User: Which surface of the target, the RNA-binding protein KhpA from Chloroflexota, does this 82-residue minibinder cover?

Target sequence: MDYKKLHDLLEFIAKGLVNDPESVKVDSSIEENTVHLKLSVATEDIGRVIGKQGRVANSIRHLLRAAASREGMQVIMDVVEPE

Starting binder: SEEEEELVEKEVDELDEAFDEQLEEIIEEMKISDPKDKKFVKNFANGLKDVLKIIIEEYAGTIDASAIISKFKSWVKDILED

In silico complex, binder last:
């Protein structure tokens, strides 16, 4: 299964969106037919990635689902706090 | 502000124009004839356009749409051609 495409798509969009692209990290894993993507950004950028009422994050989820369904996969994307 | 609104409108217009051009090029270059593939390309383009439009509206046009649009064709090729 080639979930690297989903990882790279999310990473590229996130780096273009945030103020600190060097802090962007995408952790990906696959379980059965579901790709789990965890997007980590600098604390100052969390609001930019989520957007008002989650509009930005939800639009990114829709995009990832379109790409994942072409590959026959499901995708779950979570925005996580940095450690 | 009126300046932010004008910048947003300009960027959205440029975005629509660039995506229309890229969509036509991709369909022709890849000879996409399968209805499922045509539907995918259109849905993916609309999804990416929606992401960019929302970001532009939220942050007053502080994104380089041309760089992202140049990646759009590459992503479509990777997904469809495997």
């Amino acid at each position: 299964m080639d979930y690297k495409k989903l990882h790279d798509l999310l990473e590229f969009i996130a780096k273009g969106l945030v103020n600190d692209p060097e802090s962007v990290k995408v952790d990906s894993s696959i379980e059965e037919n579901t790709v789990h993507l965890k997007l980590s950004v600098a604390t100052e950028d969390i609001g930019r990635v989520i957007g008002k009422q989650g509009r930005v994050a939800n639009s990114i989820r829709h995009l990832l689902r379109a790409a994942a369904s072409r590959e026959g996969m499901q995708v779950i994307m979570d925005v996580v706090e940095p450690e | 502000s009126e300046e932010e609104e004008e910048l947003v409108e300009k960027e959205v217009d440029e975005l629509d124009e660039a995506f229309d051009e890229q969509l036509e090029e991709i369909i022709e270059e890849m000879k996409i004839s399968d209805p499922k593939d045509k539907k995918f390309v259109k849905n993916f383009a609309n999804g990416l356009k929606d992401v960019l439009k929302i970001i532009i509206e939220e942050y007053a046009g502080t994104i380089d749409a041309s760089a992202i649009i140049s990646k759009f064709k590459s992503w479509v090729k990777d997904i469809l051609e495997d």

Model: A mostly helical face. Its greasy middle includes the target's Leu9, Phe12, Leu17, Val56 and Leu63, bordered by Lys5, Arg48, Arg55 and Arg70. The binder lays its second and third helices across it. Every structure and binding effect here is computed, not measured in a laboratory.

User: Each mutant is built on the incumbent, the best binder so far. Loop residue Ile63 grazes target Gly16. How is Ile63→Pro predicted to fare?

Model: Worse, so it is dropped. The mutant has no reliable modelled pose. Proline restricts the backbone, perhaps in a way this version of the loop cannot accommodate.

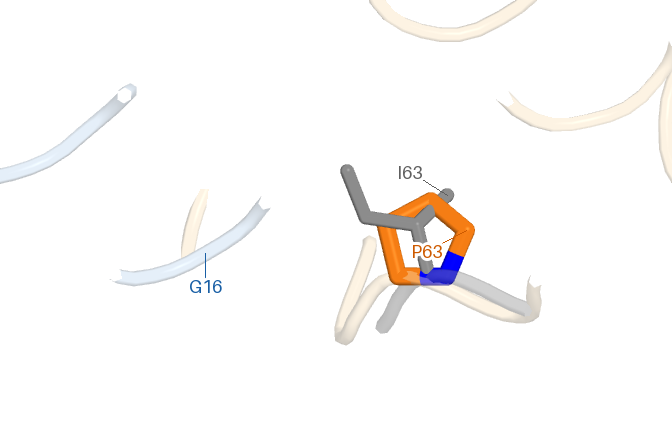
Ile63→Pro near target Gly16, with the old side chain gray, the new one orange and target residues blue. Here and below, any dashes link polar atoms that lie close in one sampled model; the text follows the consensus of the predictions, so the two can differ.

User: Binder Asp37 forms a salt bridge with target Arg70, while Leu48 and Leu80 rest on target Leu63 and Arg70, respectively. Are Asp37→Ser, Leu48→Glu and Leu80→Ala likely to reinforce the interaction?

Model: No, they likely undermine it severely, and no convincing pose emerges. Burying glutamate against leucine is a plausible cause, but the other mutations could also contribute.

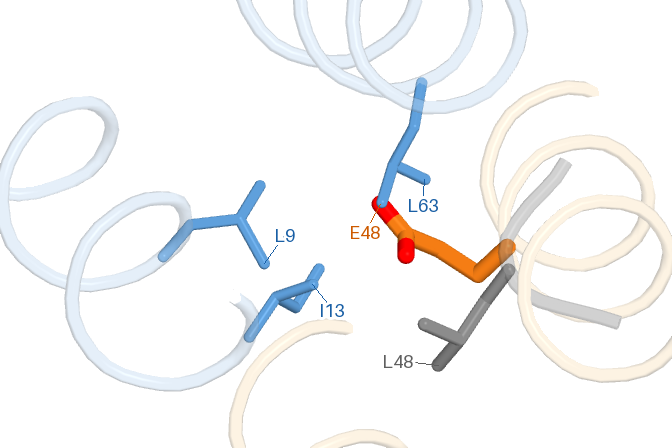
Leu48→Glu laid onto the earlier design's pose, with target Leu9, Ile13 and Leu63.

User: Ile54 lies against target Arg55 and Val56. Briefly: Ile54→Val and binding?

Model: Predicted to improve it, making this the incumbent. Valine touches the same residues with one carbon fewer, so the contacts don't explain the gain.

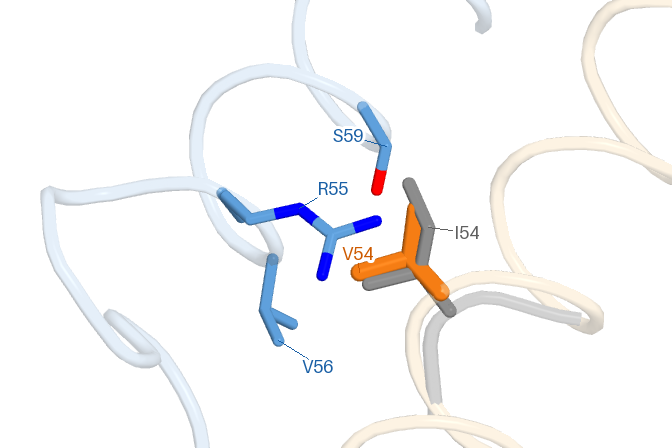
Ile54→Val with target Arg55, Val56 and Ser59.

User: Ile79, in the third helix, leans on target Arg70. Is Ile79→Leu an upgrade?

Model: Yes, a predicted upgrade, and it is kept. Leucine meets target Lys5 and Ala67 instead. Binder Phe40 also reaches that alanine, and binder Leu80's backbone hydrogen-bonds to target Arg70. Leucine branches farther from the backbone, which probably fits better here.

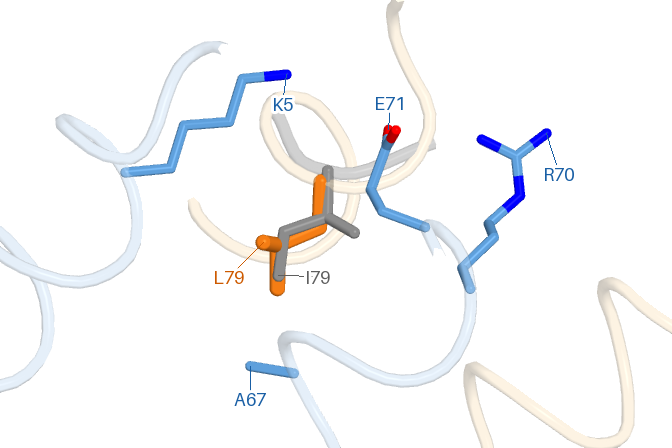
Ile79→Leu with target Lys5, Ala67, Arg70 and Glu71.

User: Glu58 pairs with target Arg55, hydrogen-bonds to Lys52's backbone and touches Val56. Binder Lys71 rests on target Phe12, and Leu79 on target Lys5 and Ala67. How should Glu58→Lys, Lys71→His and Leu79→Phe fare?

Model: Far worse, by prediction. Lys58 merely brushes target Lys52, while His71 stays on target Phe12. Phe79 adds target Leu6, Leu9 and Glu71, but binder Phe40 leaves target Ala67. Replacing a salt bridge with a positive charge among positive neighbours is suspect, though not isolated.

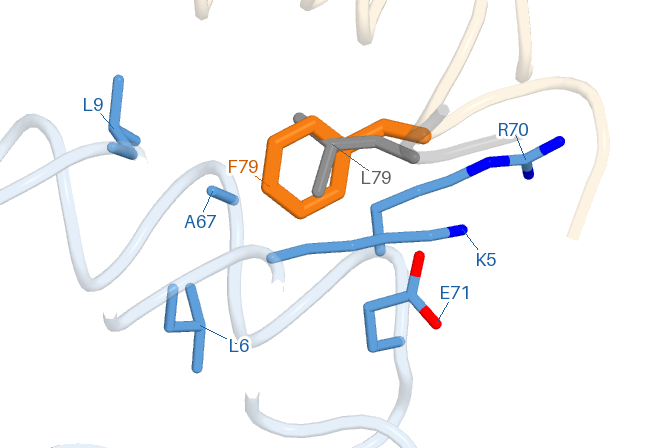
Leu79→Phe with target Lys5, Leu6, Leu9, Ala67, Arg70 and Glu71.

User: Val51 sits on target Ser59, Ile60 and Leu63, Thr62 hydrogen-bonds to target Arg48, and Asp78 touches target Lys5, also through a backbone hydrogen bond. Are Val51→Gln, Thr62→Gln and Asp78→Gln likely to strengthen the interaction?

Model: No, they likely weaken it greatly, leaving the binder's placement uncertain. A long polar side chain may ill suit the greasy seat of position 51, though all three mutations could matter.

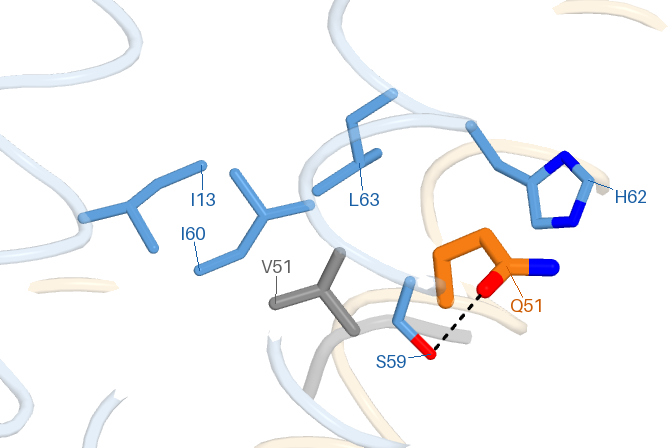
Val51→Gln with target Ile13, Ser59, Ile60, His62 and Leu63.

User: Gly47 skims target Leu63, and Leu48 presses on it. Tyr59 touches target Leu17 and Arg48 and hydrogen-bonds to the target backbone at Gly47 and Arg48. Asp78 still meets target Lys5. What do Gly47→Ala, Leu48→Tyr, Tyr59→Phe and Asp78→Lys do to binding?

Model: They are predicted to improve it, and all are carried forward. Ala47 contacts target His62 and Leu63, and Tyr48 stays on that leucine. Phe59 trades hydrogen bonding for a seat on target Arg48 and Val56, while Lys78 keeps the backbone bond. Binder Thr62 loses its bond to target Arg48. Alanine may fill a gap and steady the helix, but the credit is shared.

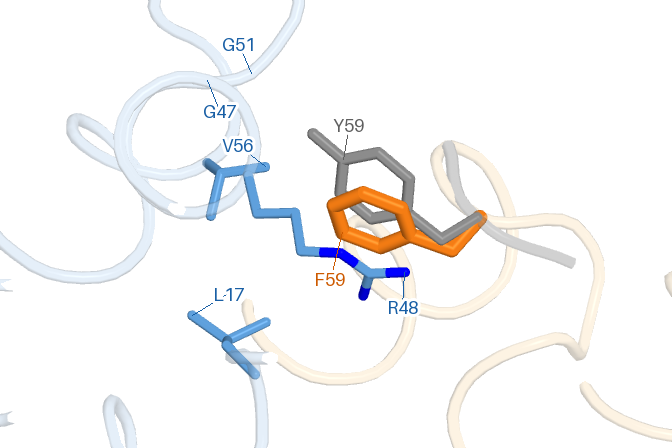
Tyr59→Phe with target Leu17, Gly47, Arg48, Gly51 and Val56.

User: Binder Ile63 now touches target Leu17 and Arg48. Is Ile63→Leu an upgrade?

Model: No, more of a predicted sidegrade, so isoleucine stays. Leucine keeps only the contact with target Leu17, suggesting that the other matters little.

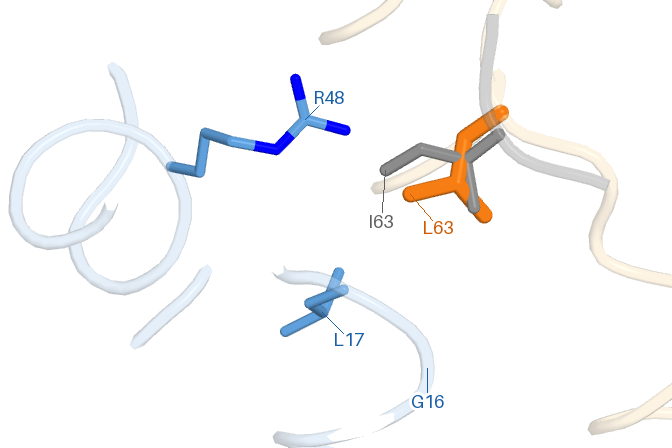
Ile63→Leu with target Gly16, Leu17 and Arg48.

User: Binder Leu23 and Ala65 have no lasting target contact, and binder Ala67 hardly reaches target Phe12. How are Leu23→Val, Ala65→Glu and Ala67→Lys expected to fare?

Model: Better, giving a new incumbent. Their contacts are unchanged and don't explain it. An effect on the binder's own fold is possible.

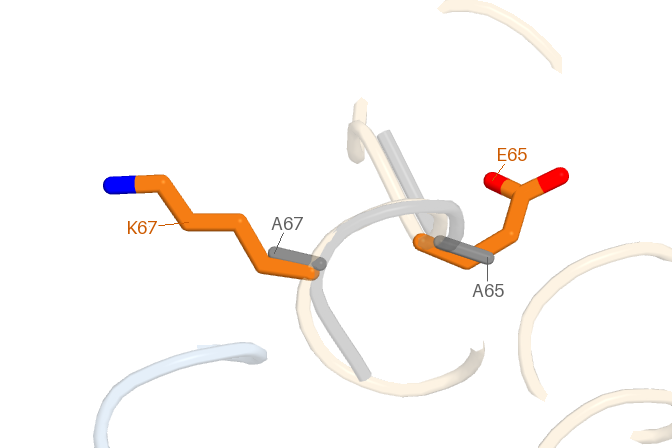
Ala67→Lys and Ala65→Glu, with no target residue close enough to draw.

User: Ile63 touches target Leu17 and Arg48, Ile69 has no steady partner, Lys71 rests on target Phe12, and Trp75 covers target Asp8, Leu9 and Phe12. Are Ile63→Pro, Ile69→Val, Lys71→Glu and Trp75→Gln likely to reinforce the interaction?

Model: No, they likely undermine it. Pro63 and Val69 make no steady contact, Glu71 stays on target Phe12, and Gln75 retains only target Leu9. Losing the broad tryptophan ring may outweigh packing gained elsewhere.

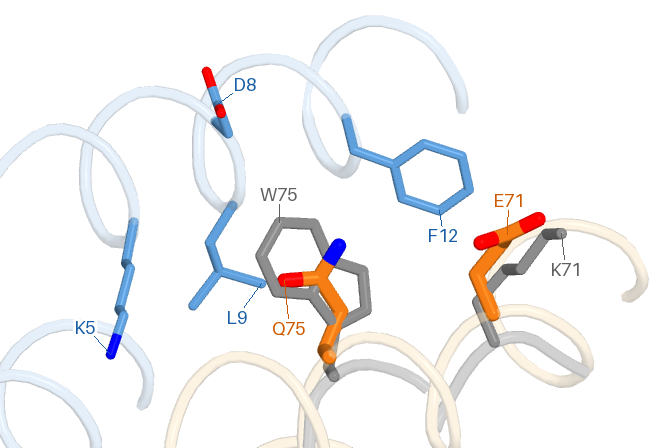
Trp75→Gln and Lys71→Glu with target Lys5, Asp8, Leu9 and Phe12.

User: Phe44 spans target Leu9, Leu63 and Ala67. Tyr48 touches target Leu63, Phe59 target Arg48 and Val56, and Leu80 target Arg70. Briefly: Phe44→Leu, Tyr48→Phe, Phe59→Trp and Leu80→Ile?

Model: Predicted to impair binding. Leu44 swaps target Leu9 for Ala66, and Phe48 adds target Ile13. Trp59 hydrogen-bonds to target Arg48's backbone but leaves Val56, and Ile80 scarcely reaches target Arg70. Binder Ile63 also loses its packing. These similar side chains may simply fit less well together.

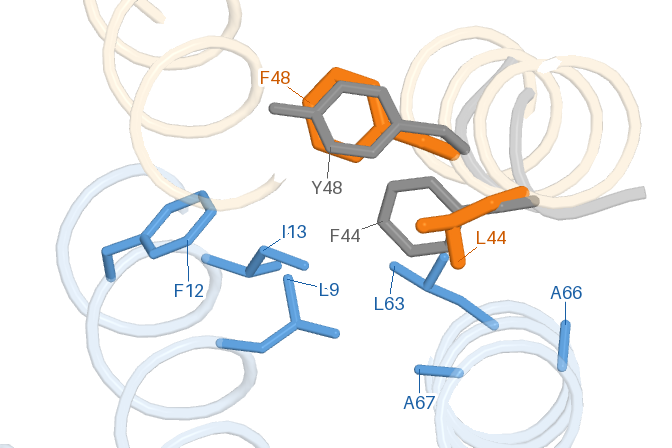
Phe44→Leu and Tyr48→Phe with target Leu9, Phe12, Ile13, Leu63, Ala66 and Ala67.

User: Phe40 lies on target Ala67 and Arg70, and Asp50 grazes target Ser59. Glu58 engages target Lys52, Arg55 and Val56, and Phe59 target Arg48 and Val56. Do Phe40→Gln, Asp50→Asn, Glu58→Asn and Phe59→Gln make an upgrade?

Model: No, a large predicted downgrade. Gln40 and Gln59 hydrogen-bond to target Arg70 and Arg48, respectively, and Asn50 remains marginal. Asn58 barely meets the target, and binder positions 57 and 58 both lose their salt bridges to target Arg55. The new bonds apparently cannot replace those charge pairs and the aromatic packing.

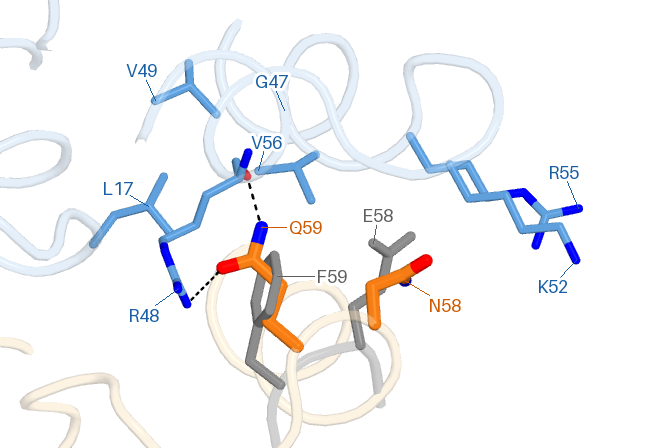
Glu58→Asn and Phe59→Gln with target Leu17, Gly47, Arg48, Val49, Lys52, Arg55 and Val56.

User: Val8 has no regular target contact, Val54 touches target Arg55, Val56 and Ser59, and Trp75 covers target Asp8, Leu9 and Phe12. How should Val8→Ile, Val54→Asp and Trp75→Phe fare?

Model: Worse, in the prediction. Ile8 remains uninvolved, and Phe75 keeps tryptophan's partners. Asp54 gains a salt bridge to target Arg55 and a hydrogen bond to Ser59, but leaves Val56. Stripping water from aspartate may cost more than these bonds return, and the smaller ring may matter too.

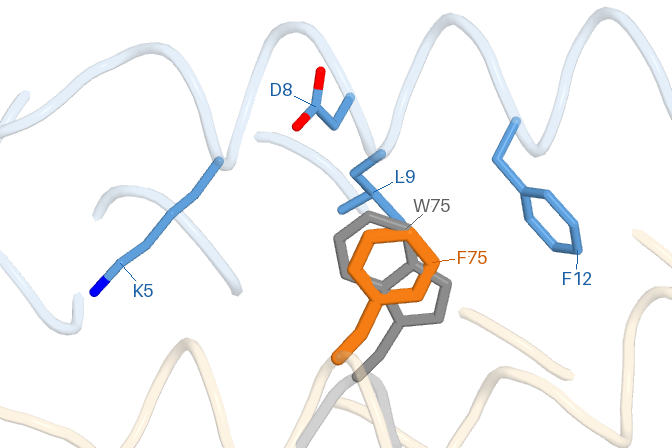
Trp75→Phe with target Lys5, Asp8, Leu9 and Phe12.

User: Leu79 nestles against target Lys5 and Ala67, its backbone bonded to target Arg70. Is Leu79→Asp likely to reinforce the interaction?

Model: No, it likely undermines it badly. Aspartate forms salt bridges with target Lys5 and Arg70 but sits near the negative Glu71. Packing on target Ala67 disappears, and binder Trp75 leaves target Phe12. This spot seems to need a nonpolar side chain despite its charged surroundings.

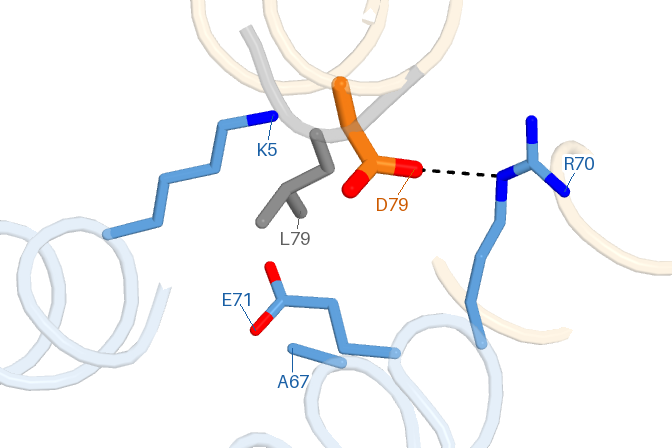
Leu79→Asp with target Lys5, Ala67, Arg70 and Glu71.

User: In the loop, Thr62 brushes target Arg48, Ile63 touches target Leu17 and Arg48, and Asp64 has no steady partner. What do Thr62→Ala, Ile63→Pro and Asp64→Gly do to binding?

Model: They are predicted to improve it, and become part of the incumbent. Ala62 settles on target Leu17, Pro63 meets target Val18, and Gly64 hydrogen-bonds to target Gly16, backbone to backbone. Binder Tyr48 and Val51 gain packing too. Proline fares worse in the earlier loops, so its new neighbours, perhaps the flexible glycine especially, may let it fit.

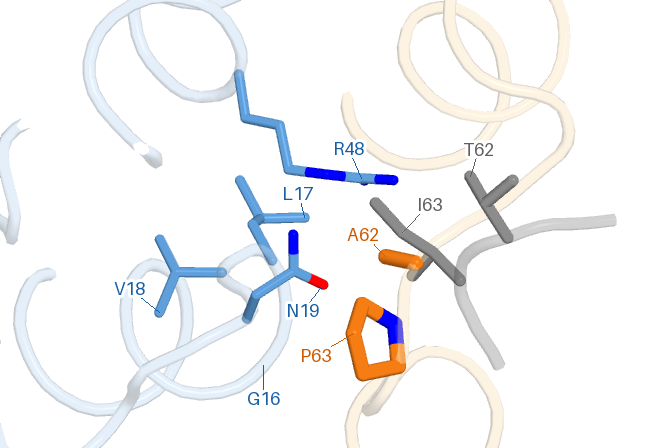
Ile63→Pro and Thr62→Ala with target Gly16, Leu17, Val18, Asn19 and Arg48.

User: Ile68 lies on target Phe12, Gly16 and Leu17. Is Ile68→Leu an upgrade?

Model: No, a predicted sidegrade, and it is not adopted. Leucine exchanges target Leu17 for Ile13, while binder Phe44 leaves target Ala67. Either side chain seems to suit this greasy patch.

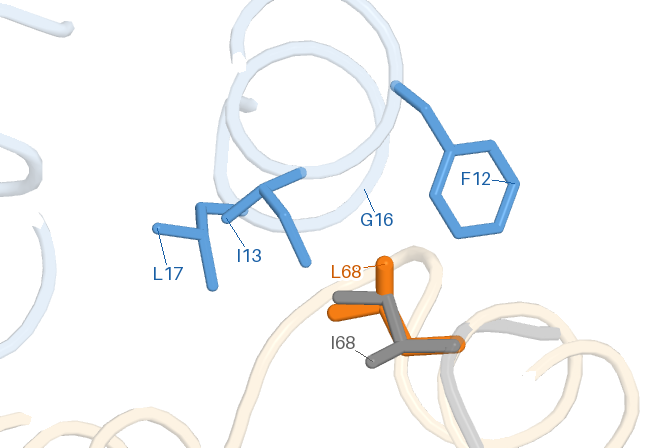
Ile68→Leu with target Phe12, Ile13, Gly16 and Leu17.

User: Tyr48 touches target Ile13 and Leu63, Glu57 pairs with target Arg55, and Phe59 rests on target Arg48 and Gly51. How are Tyr48→Trp, Glu57→Ser and Phe59→Trp predicted to fare?

Model: Worse. Trp48 extends to target Leu9 and Phe12, Trp59 lies on target Gly47 and Arg48, and Ser57 loses contact. The missing salt bridge or crowding by the larger rings could be responsible.

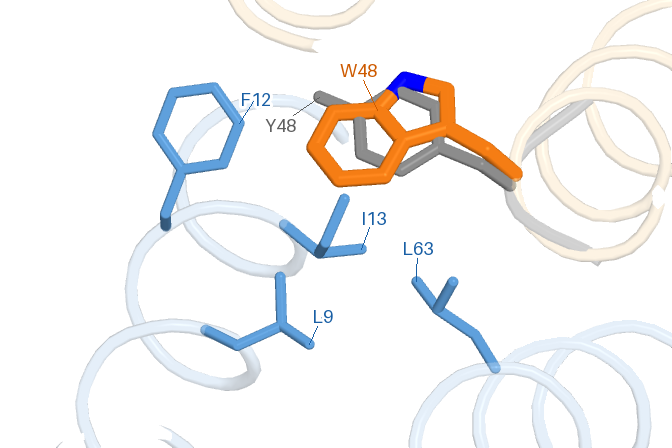
Tyr48→Trp with target Leu9, Phe12, Ile13 and Leu63.

User: Asp37 still pairs with target Arg70. Is Asp37→Glu likely to reinforce the interaction?

Model: No, it likely leaves it about as is, so aspartate stays. Glutamate makes the same salt bridge, suggesting that either length serves.

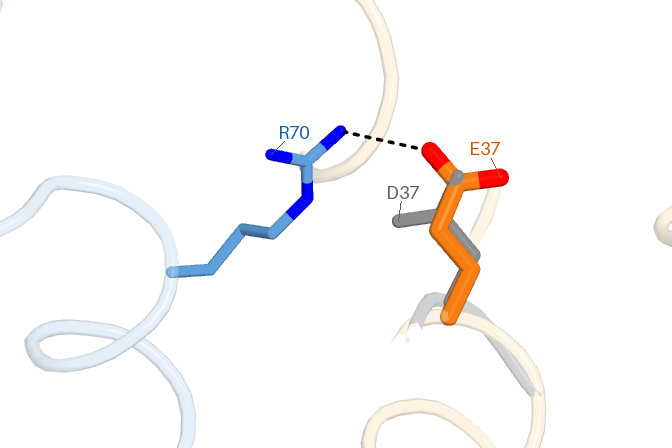
Asp37→Glu with target Arg70.

User: Which design is best overall?

Model: The incumbent with the remodelled loop, predicted to bind far better than the start, with a confidently modelled interface. It carries Leu23→Val, Gly47→Ala, Leu48→Tyr, Ile54→Val, Tyr59→Phe, Thr62→Ala, Ile63→Pro, Asp64→Gly, Ala65→Glu, Ala67→Lys, Asp78→Lys and Ile79→Leu.

Final binder: SEEEEELVEKEVDELDEAFDEQVEEIIEEMKISDPKDKKFVKNFANAYKDVLKVIIEEFAGAPGESKIISKFKSWVKKLLED

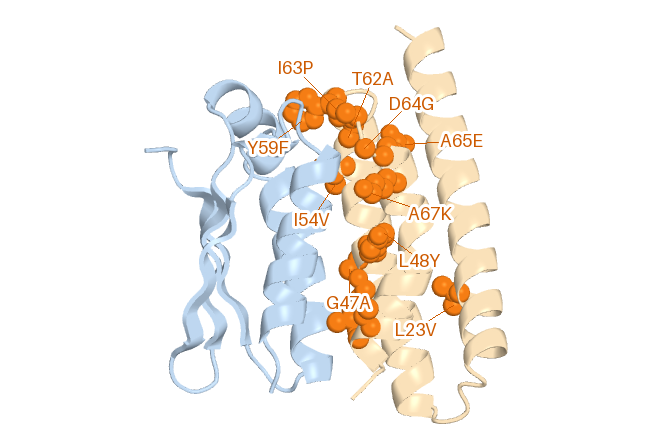
The final complex, with the target pale blue, the binder pale orange and side chains that differ from the start as orange spheres.

User: So what does this target want from a binder?

Model: The predictions favor a nonpolar centre. Binder Phe44, Ala47, Tyr48 and Val51 surround target Leu63, Val54 and Ile55 cover target Val56, and Trp75 joins isoleucine or leucine at 68 on target Phe12. Single mutations support valine at 54 and leucine at 79.

At the rim, they favor binder acids at 57 and 58 facing target Arg55, either acid at 37 facing target Arg70, and Phe59 against target Arg48. In the loop, they favor Ala62, Pro63 and Gly64 together, beside target Gly16 to Val18.

They disfavor aspartate at 79 and proline at 63 without its new neighbours. Less certainly, since those mutations come in groups, they argue against acids at 48 and 54, glutamine at 51, tryptophan at 59, shrinking Trp75 and removing the acids facing target Arg55. Above all, they discourage trading nonpolar packing for extra salt bridges or hydrogen bonds.